Substitutions in a minibinder against a bleomycin resistance protein

Our target is the bleomycin resistance protein from Flavilitoribacter nigricans.

Target sequence: MNKILYIWRINGGLSCLSHLTLFDGDTSFLMLLKTTEMSKITRTRYVLAVQDLDASVRFYTQQLGCRILFQFPGWCYLGRDALVLMLGECADEPPASDLGDHSYMAYLEVEDIESLYREFQQKEVKIRKSLRTEDWGMKEFAIQTPDGHRLMFGEEVPAKT

Starting binder sequence: NPKDKTEEEREELLEKIEKLKKYVKNPEIIDQLEEMVDNEPKQIASDAIEFVEILVGMGLLKQ

Computed backbone of the complex, before any changes:
């Protein structure tokens, strides 16, 4: 016998575990209890309308340190680390700054936020909120893009011992 | 060839581009994608193809 079937209960329900080798799909399927796996959102990409694509691409590459992956007239796909943007030119749309506080497009968690803040200052990025530690344990700063979008950057402050 | 992929991987990417030709009217976009399949690592070329597929699927590719 080269088949092992293992079944047990978890939290009042039934869960089924793997077996080593199988030969009869219909019979083995009836002997197994499926484990439940939750659906996952695995990847995001931001789709942004910008008024002047060339200016936006220069900002993201030269000031935010993004790299271009692919581009053609009217569109640019670029990113830095986990941030991935699909910029589309919509010259006749109003700027995001007309939305005031609703122009925030993302909150980005950062490792070594002090170095990033210094980098953005050196590259003359427009700072909306200076770097500071908030009462809820995050160190945060915010920027504004030429398109009028706002980005918040945050890093969790370690608990003191 | 600095950007070798397996023949199977290359064929998979080219098949996706072939399907895109039904929806993408600008041949320069198609040519750029094919050039990336020849010259870039698999993941980079795949990401560019996906970008165009997403634009088509969302109805955002103006032609």
């Amino acid at each position: 016998m080269n088949k092992i079937l293992y079944i047990w209960r978890i939290n009042g329900g039934l869960s089924c575990l793997s077996h080593l080798t199988l030969f009869d799909g219909d019979t083995s399927f009836l002997m197994l209890l499926k484990t439940t796996e939750m659906s996952k959102i695995t990847r995001t990409r931001y789709v942004l309308a910008v008024q002047d694509l060339d200016a936006s691409v220069r900002f993201y590459t030269q000031q935010l340190g993004c790299r271009i992956l692919f581009q053609f007239p009217g569109w640019c796909y670029l990113g830095r680390d986990a941030l991935v943007l699909m910029l589309g030119e919509c010259a006749d749309e109003p700027p995001a700054s007309d939305l005031g506080d609703h122009s925030y497009m993302a909150y980005l968690e950062v490792e070594d936020i002090e170095s990033l803040y210094r980098e953005f200052q050196q590259k003359e990025v427009k700072i909306r909120k200076s770097l500071r530690t908030e009462d809820w344990g995050m160190k945060e700063f915010a920027i504004q893009t030429p398109d009028g979008h706002r980005l918040m950057f945050g890093e969790e402050v370690p608990a003191k011992t | 060839n600095p950007k070798d992929k397996t023949e199977e991987e290359r064929e998979e990417l080219l098949e996706k581009i072939e399907k895109l030709k039904k929806y993408v009217k600008n041949p320069e976009i198609i040519d750029q994608l094919e050039e990336m399949v020849d010259n870039e690592p698999k993941q980079i070329a795949s990401d560019a193809i996906e970008f165009v597929e997403i634009l088509v699927g969302m109805g955002l590719l103006k032609q």

Every structure and effect we discuss comes from a prediction rather than a measurement, and real binding may differ.

1. The short version for P to E at binder position 27, with I to D at position 44: likely better binding. Position 27, in helix 2, makes no lasting contact either way. In helix 3, I44 had no steady partner, whereas D44 forms a salt bridge with the target's R67. That pairing may help, though the substitutions arrive together. We keep both, and this mutant becomes the parent, the best design so far.

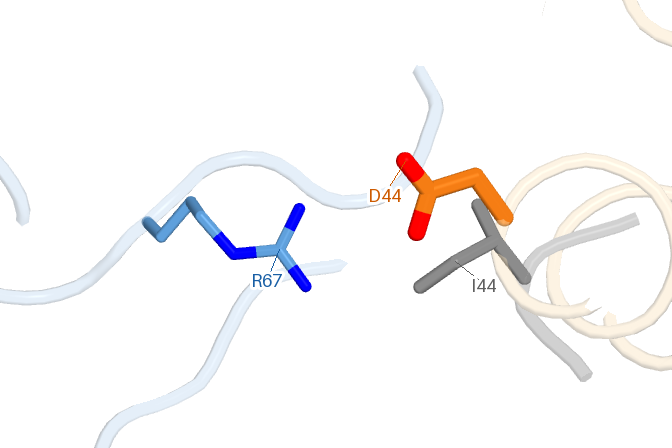
I to D at position 44 beside R67, with the old side chain gray, the new one orange and target residues blue. These views use one predicted model apiece and draw its polar contacts as dashes; a bond that most other predictions lack is treated as absent in the text.

2. Versus the parent, the mutant with I to V at position 54 and L to V at position 61 is probably a much weaker binder. In helix 3, I54 lay against the target's R45 and M86, but V54 reaches only M86. In the binder's closing loop, V61 loses the contact with target F72. Valine may be too short at either site or both.

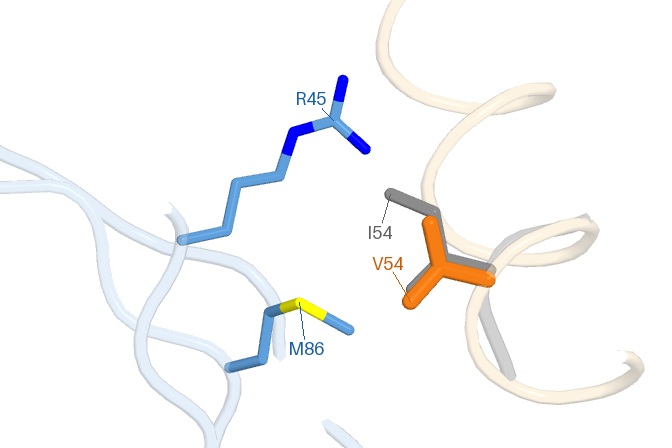
I to V at position 54, with target R45 and M86.

3. If we try D to F at position 44, the prediction puts it behind the parent. The salt bridge to the target's R67 disappears, and the ring finds no steady partner. A hydrophobic group is presumably left exposed with nothing gained.

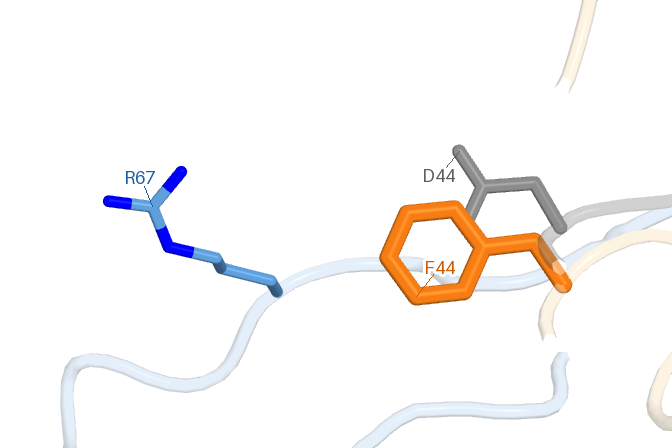
D to F at position 44, with target R67.

4. Here we examine F to Q at position 51 and L to I at position 55, both in helix 3. Predicted binding is diminished. F51 nestled among the target's F70, F72, W75, Y77 and M86. Q51 keeps F70 and Y77 and makes hydrogen bonds to R45 and Y77, while I55 lets go of M86. Helix 2 contacts also move away from target F70, and the R67 bridge breaks. The new hydrogen bonds apparently cannot repay these losses.

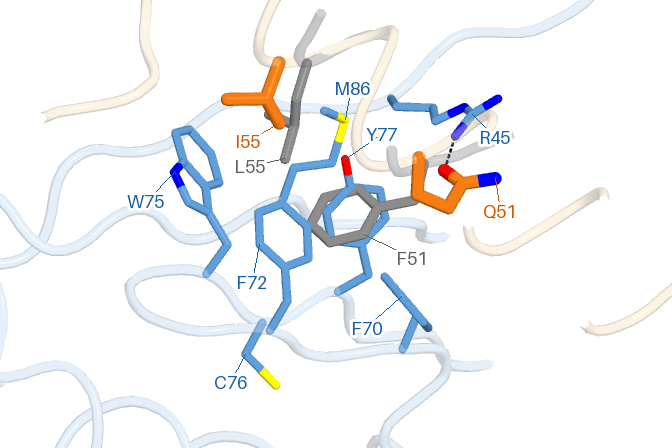
F to Q at position 51 and L to I at position 55, with target R45, F70, F72, W75, Y77 and M86.

5. After I to F at position 29, in helix 2, we expect a loss in affinity. The ring retains the target's F72 and adds P73. But binder Q32 and L33 trade target F70 for F72, and D44 loses its bridge to R67. The extra bulk seems to nudge the binder into a poorer position.

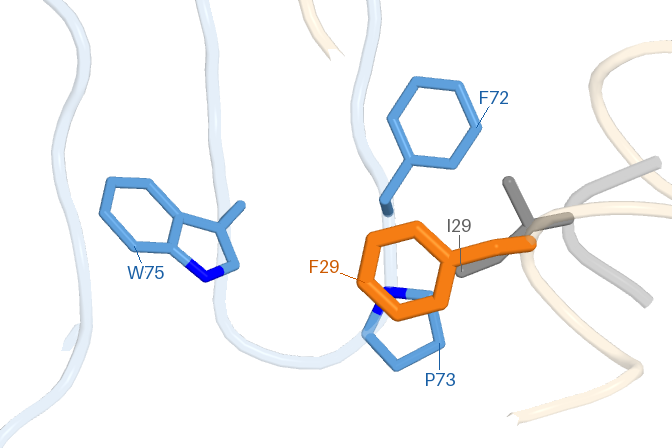
I to F at position 29, with target F72, P73 and W75.

6. The change is D to N at position 44, and the predicted verdict is roughly neutral for binding. N44 only grazes the target's R67, so the salt bridge looks dispensable. Given the phenylalanine result, being polar may matter more here than being charged. The parent keeps D44.

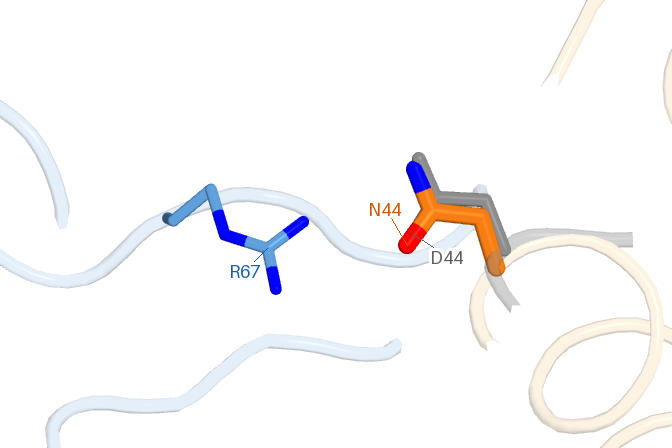
D to N at position 44, with target R67.

7. The short version for D to Y at position 47, in helix 3: likely better binding. D47 paired with the target's R43 in the starting design, but in the parent it merely brushes Y77. The tyrosine rests against target L69 and Y77. Binder E50 also gains contact and a hydrogen bond with Y77, and F51 reaches C76. The ring plausibly covers hydrophobic surface that aspartate left unused. This is our new parent.

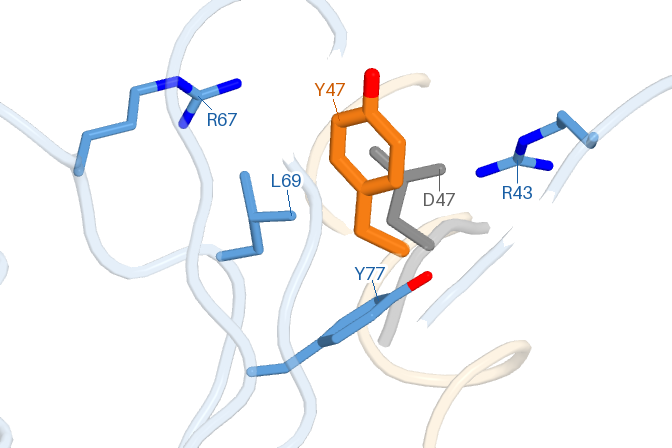
D to Y at position 47, with target R43, R67, L69 and Y77.

8. Versus the parent, the mutant with F to Y at position 51 is probably a far weaker binder. F51 sat among the target's F70, F72, W75, C76, Y77 and M86, and with Y51 no reliable bound arrangement emerges. Only a hydroxyl is added, which suggests a snug site with little room for that polar tip.

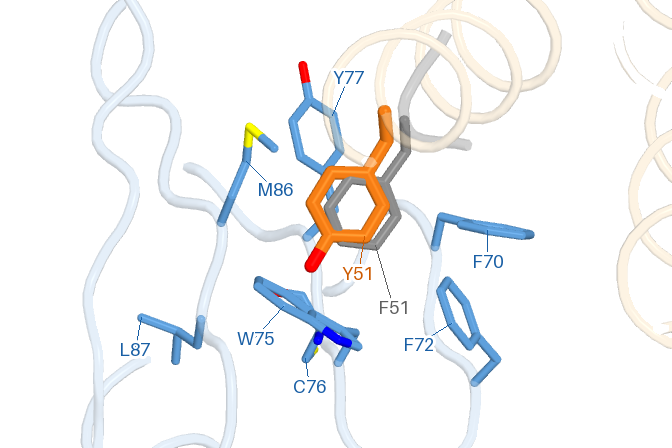
F to Y at position 51, with target F70, F72, W75, C76, Y77 and M86.

9. If we try Y to H at position 47 with F to M at position 51, the prediction falls far behind the parent. H47 keeps the target's L69 but loses Y77, and binder E50 no longer leans on Y77. M51 retains the aromatic neighbors but misses target M86. A smaller ring and a flexible chain may fill these spaces poorly, though we cannot divide the blame.

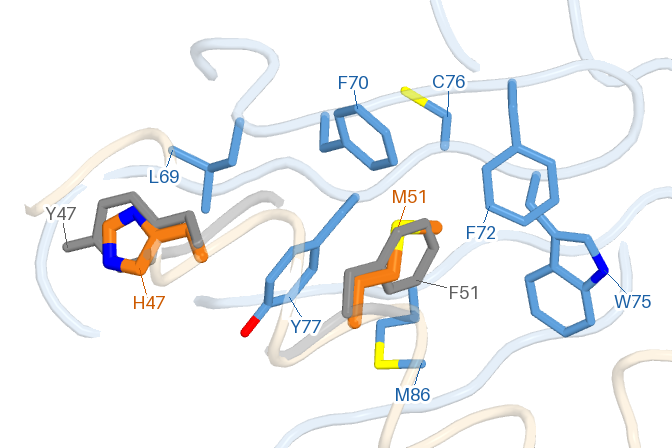
Y to H at position 47 and F to M at position 51, with target L69, F70, F72, Y77 and M86.

10. Here we examine V to I at position 52 and I to E at position 54, both in helix 3. Predicted binding is diminished. I52 presses against the target's F70 and F72, which V52 only skimmed, and E54 exchanges M86 for a salt bridge with R45. However, binder Y47 and E50 both lose target Y77, which may outweigh those gains.

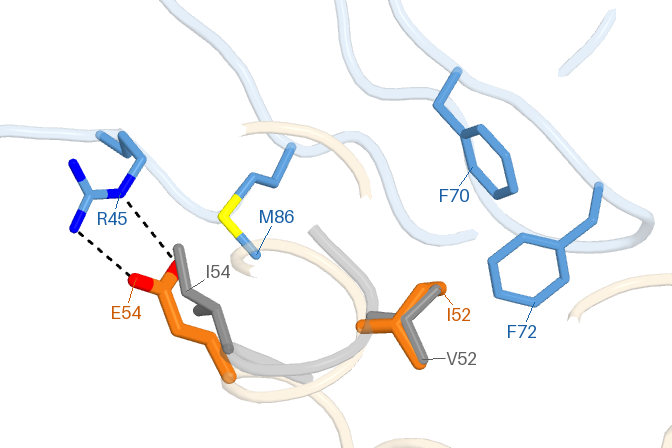
V to I at position 52 and I to E at position 54, with target R45, F70, F72 and M86.

11. After E to Q at position 50, V to Y at position 52 and L to Y at position 55, all in helix 3, we expect a large loss in affinity. The complex is too uncertain to read. E50 had bridged the target's R43 and R45, while V52 and L55 faced its aromatic patch. Lost charge, crowding or both could be responsible.

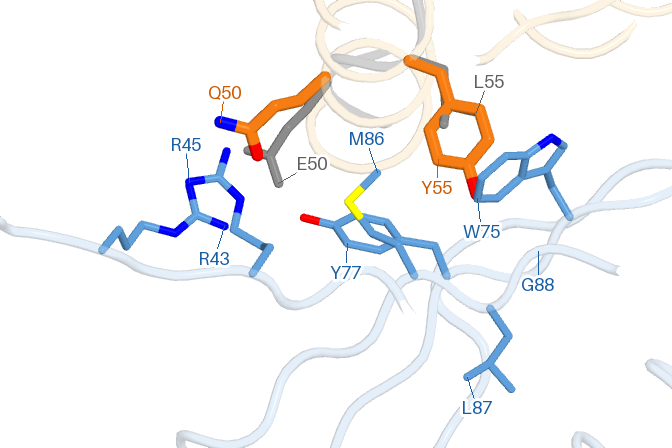
E to Q at position 50 and L to Y at position 55, laid onto the parent's pose, with target R43, R45, W75, Y77 and M86.

12. The change is E to I at position 50, and the predicted verdict is strongly destabilizing for binding. E50 made salt bridges with the target's R43 and R45 and a hydrogen bond with Y77, whereas I50 hardly reaches R45. Binder Y47 also loses Y77, and F51 loses C76. The glutamate appears to hold its neighbors in place as well.

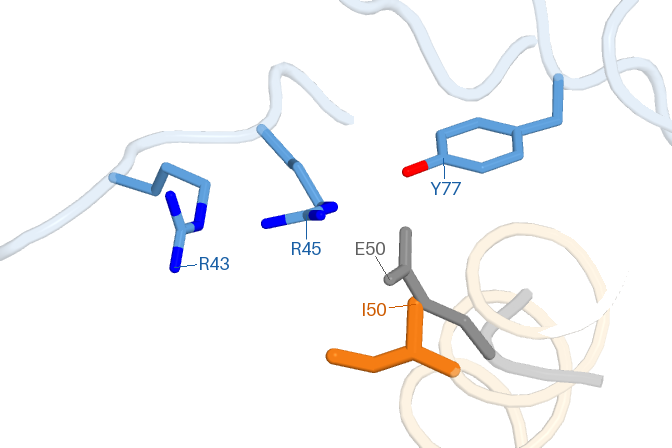
E to I at position 50, with target R43, R45 and Y77.

13. The short version for Q to F at position 32, in helix 2: likely much worse binding. Q32 lay against the target's F70 and hydrogen bonded to the backbone of Q71. The mutant has no dependable placement. A phenyl ring cannot make that bond, and it may also be too bulky.

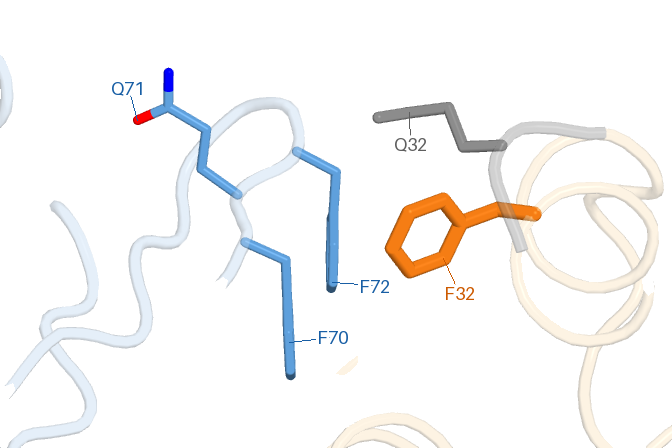
Q to F at position 32, with target F70, Q71 and F72.

14. Versus the parent, the mutant with E to Y at position 50, F to D at position 51 and L to A at position 55 is probably a far weaker binder. No trustworthy complex emerges. We remove the acid facing the target's R43 and R45, put a charge into its aromatic patch and shorten the side chain beside W75. Any of these could hurt.

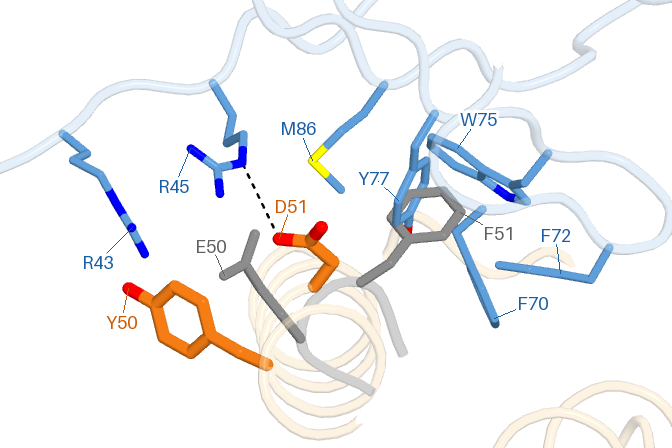
E to Y at position 50 and F to D at position 51, with target R43, R45, F70, F72, W75 and Y77.

15. If we try D to E at position 38, D to E at position 44 and I to D at position 54, the prediction comes out ahead of the parent. Position 38, in helix 2, stays off the interface, and E44 preserves the bridge to the target's R67. D54 leaves target M86 for a salt bridge with R45, while binder M58 picks up M86 and L60 gains V47. Binder Y47 and E50 no longer rest on target Y77, but unlike in mutant 10, E50 keeps its hydrogen bond there. The short acid may suit position 54, though no mutant isolates it. All three substitutions carry forward.

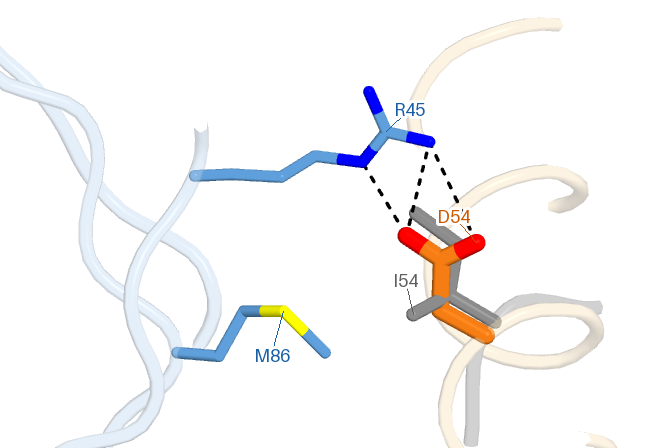
I to D at position 54, with target R45 and M86.

16. Here we examine Q to R at position 32, D to K at position 54 and L to M at position 55. Predicted binding is sharply diminished. R32 preserves the glutamine's contacts. K54 gives up the bridge to the target's R45 and brings a positive charge near R43, while M55 loses target M86. Repulsion is a plausible cause, perhaps with poorer hydrophobic fit.

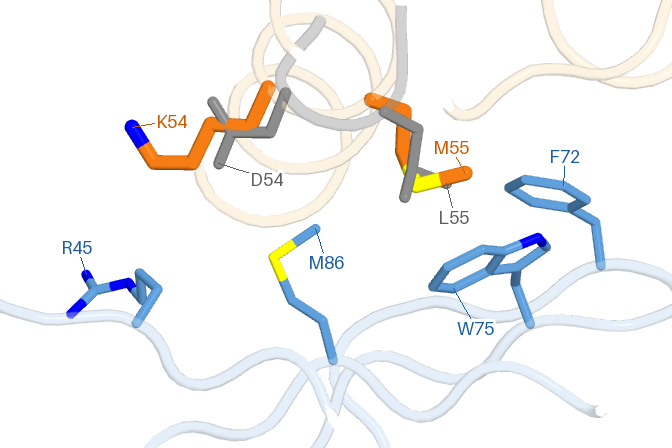
D to K at position 54 and L to M at position 55, with target R45, F72, W75 and M86.

17. After E to M at position 50, F to Y at position 51 and L to A at position 55, we expect a large loss in affinity. We get no credible arrangement to inspect. Y51 was already damaging alone, and here the binder also sheds its E50 bridges to the target's arginines and much of the side chain at 55.

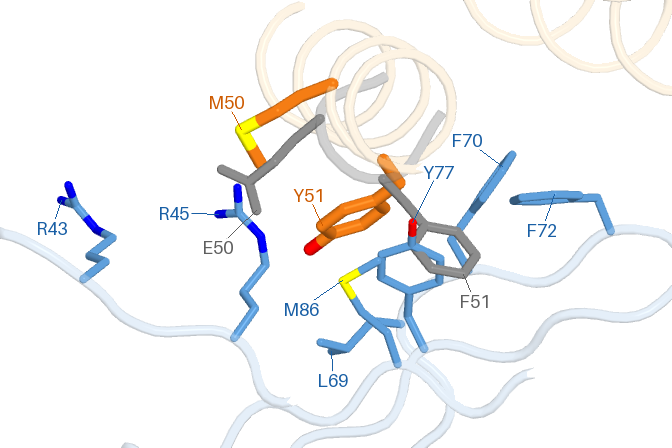
E to M at position 50 and F to Y at position 51, with target R43, R45, F70, F72 and Y77.

18. The change is L to F at position 55, and the predicted verdict is strongly destabilizing for binding. L55 fitted against the target's F72, W75 and M86, while the mutant cannot be placed with confidence. Both side chains are hydrophobic, so size or shape is the likely problem.

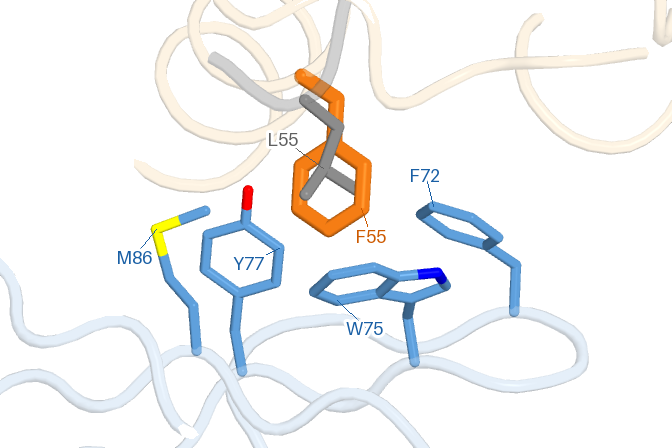
L to F at position 55, with target F72, W75, Y77 and M86.

19. The short version for E to D at position 50, with L to F at position 60: likely much worse binding. D50 keeps the charge but loses the target's R43, R45 and Y77, presumably because it is too short. In the binder's closing loop, F60 retains target W75 but loses V47. Either could contribute, and the parent stands.

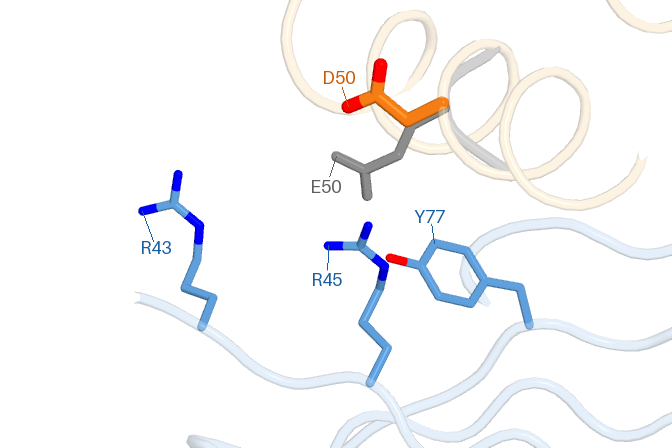
E to D at position 50, with target R43, R45 and Y77.

Our best design is mutant 15, which differs from the start by E27, E38, E44, Y47 and D54. It has a confidently modelled interface and is predicted to bind far better than the starting design.

Final binder sequence: NPKDKTEEEREELLEKIEKLKKYVKNEEIIDQLEEMVENEPKQEASYAIEFVEDLVGMGLLKQ

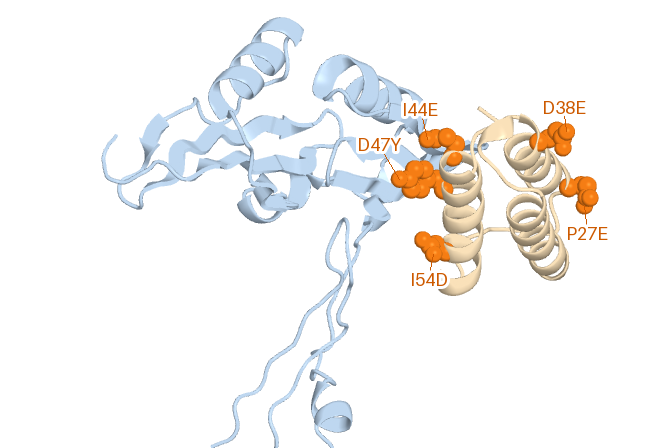
The final complex, with the target pale blue, the binder pale orange and the side chains that differ from the start as orange spheres.

So what does this target want? The predictions favor a closely fitted hydrophobic center on its strands, around F70, F72, W75, Y77 and M86. Binder helix 3 supplies F51 and L55, with Y47 covering target L69. Binder M58, L60 and L61 extend the contact toward target V47, W75 and F72. From helix 2, I29 meets target F72, L33 and M36 meet F70, and Q32 offers a hydrogen bond to the Q71 backbone.

Around that center, the predictions favor acids facing the target's arginines. Binder position 50 appears to need both the charge and the reach of glutamate to engage R43 and R45. Aspartate at 54 pairs with R45 in the best design, while position 44, near R67, accepts an acid or a neutral amide.

They argue against phenylalanine at binder positions 29, 32, 44 and 55, against even an added hydroxyl at 51, and against replacing E50. From combined substitutions, and so with less certainty, they also discourage a positive charge at 54 and shortening the side chain at 61.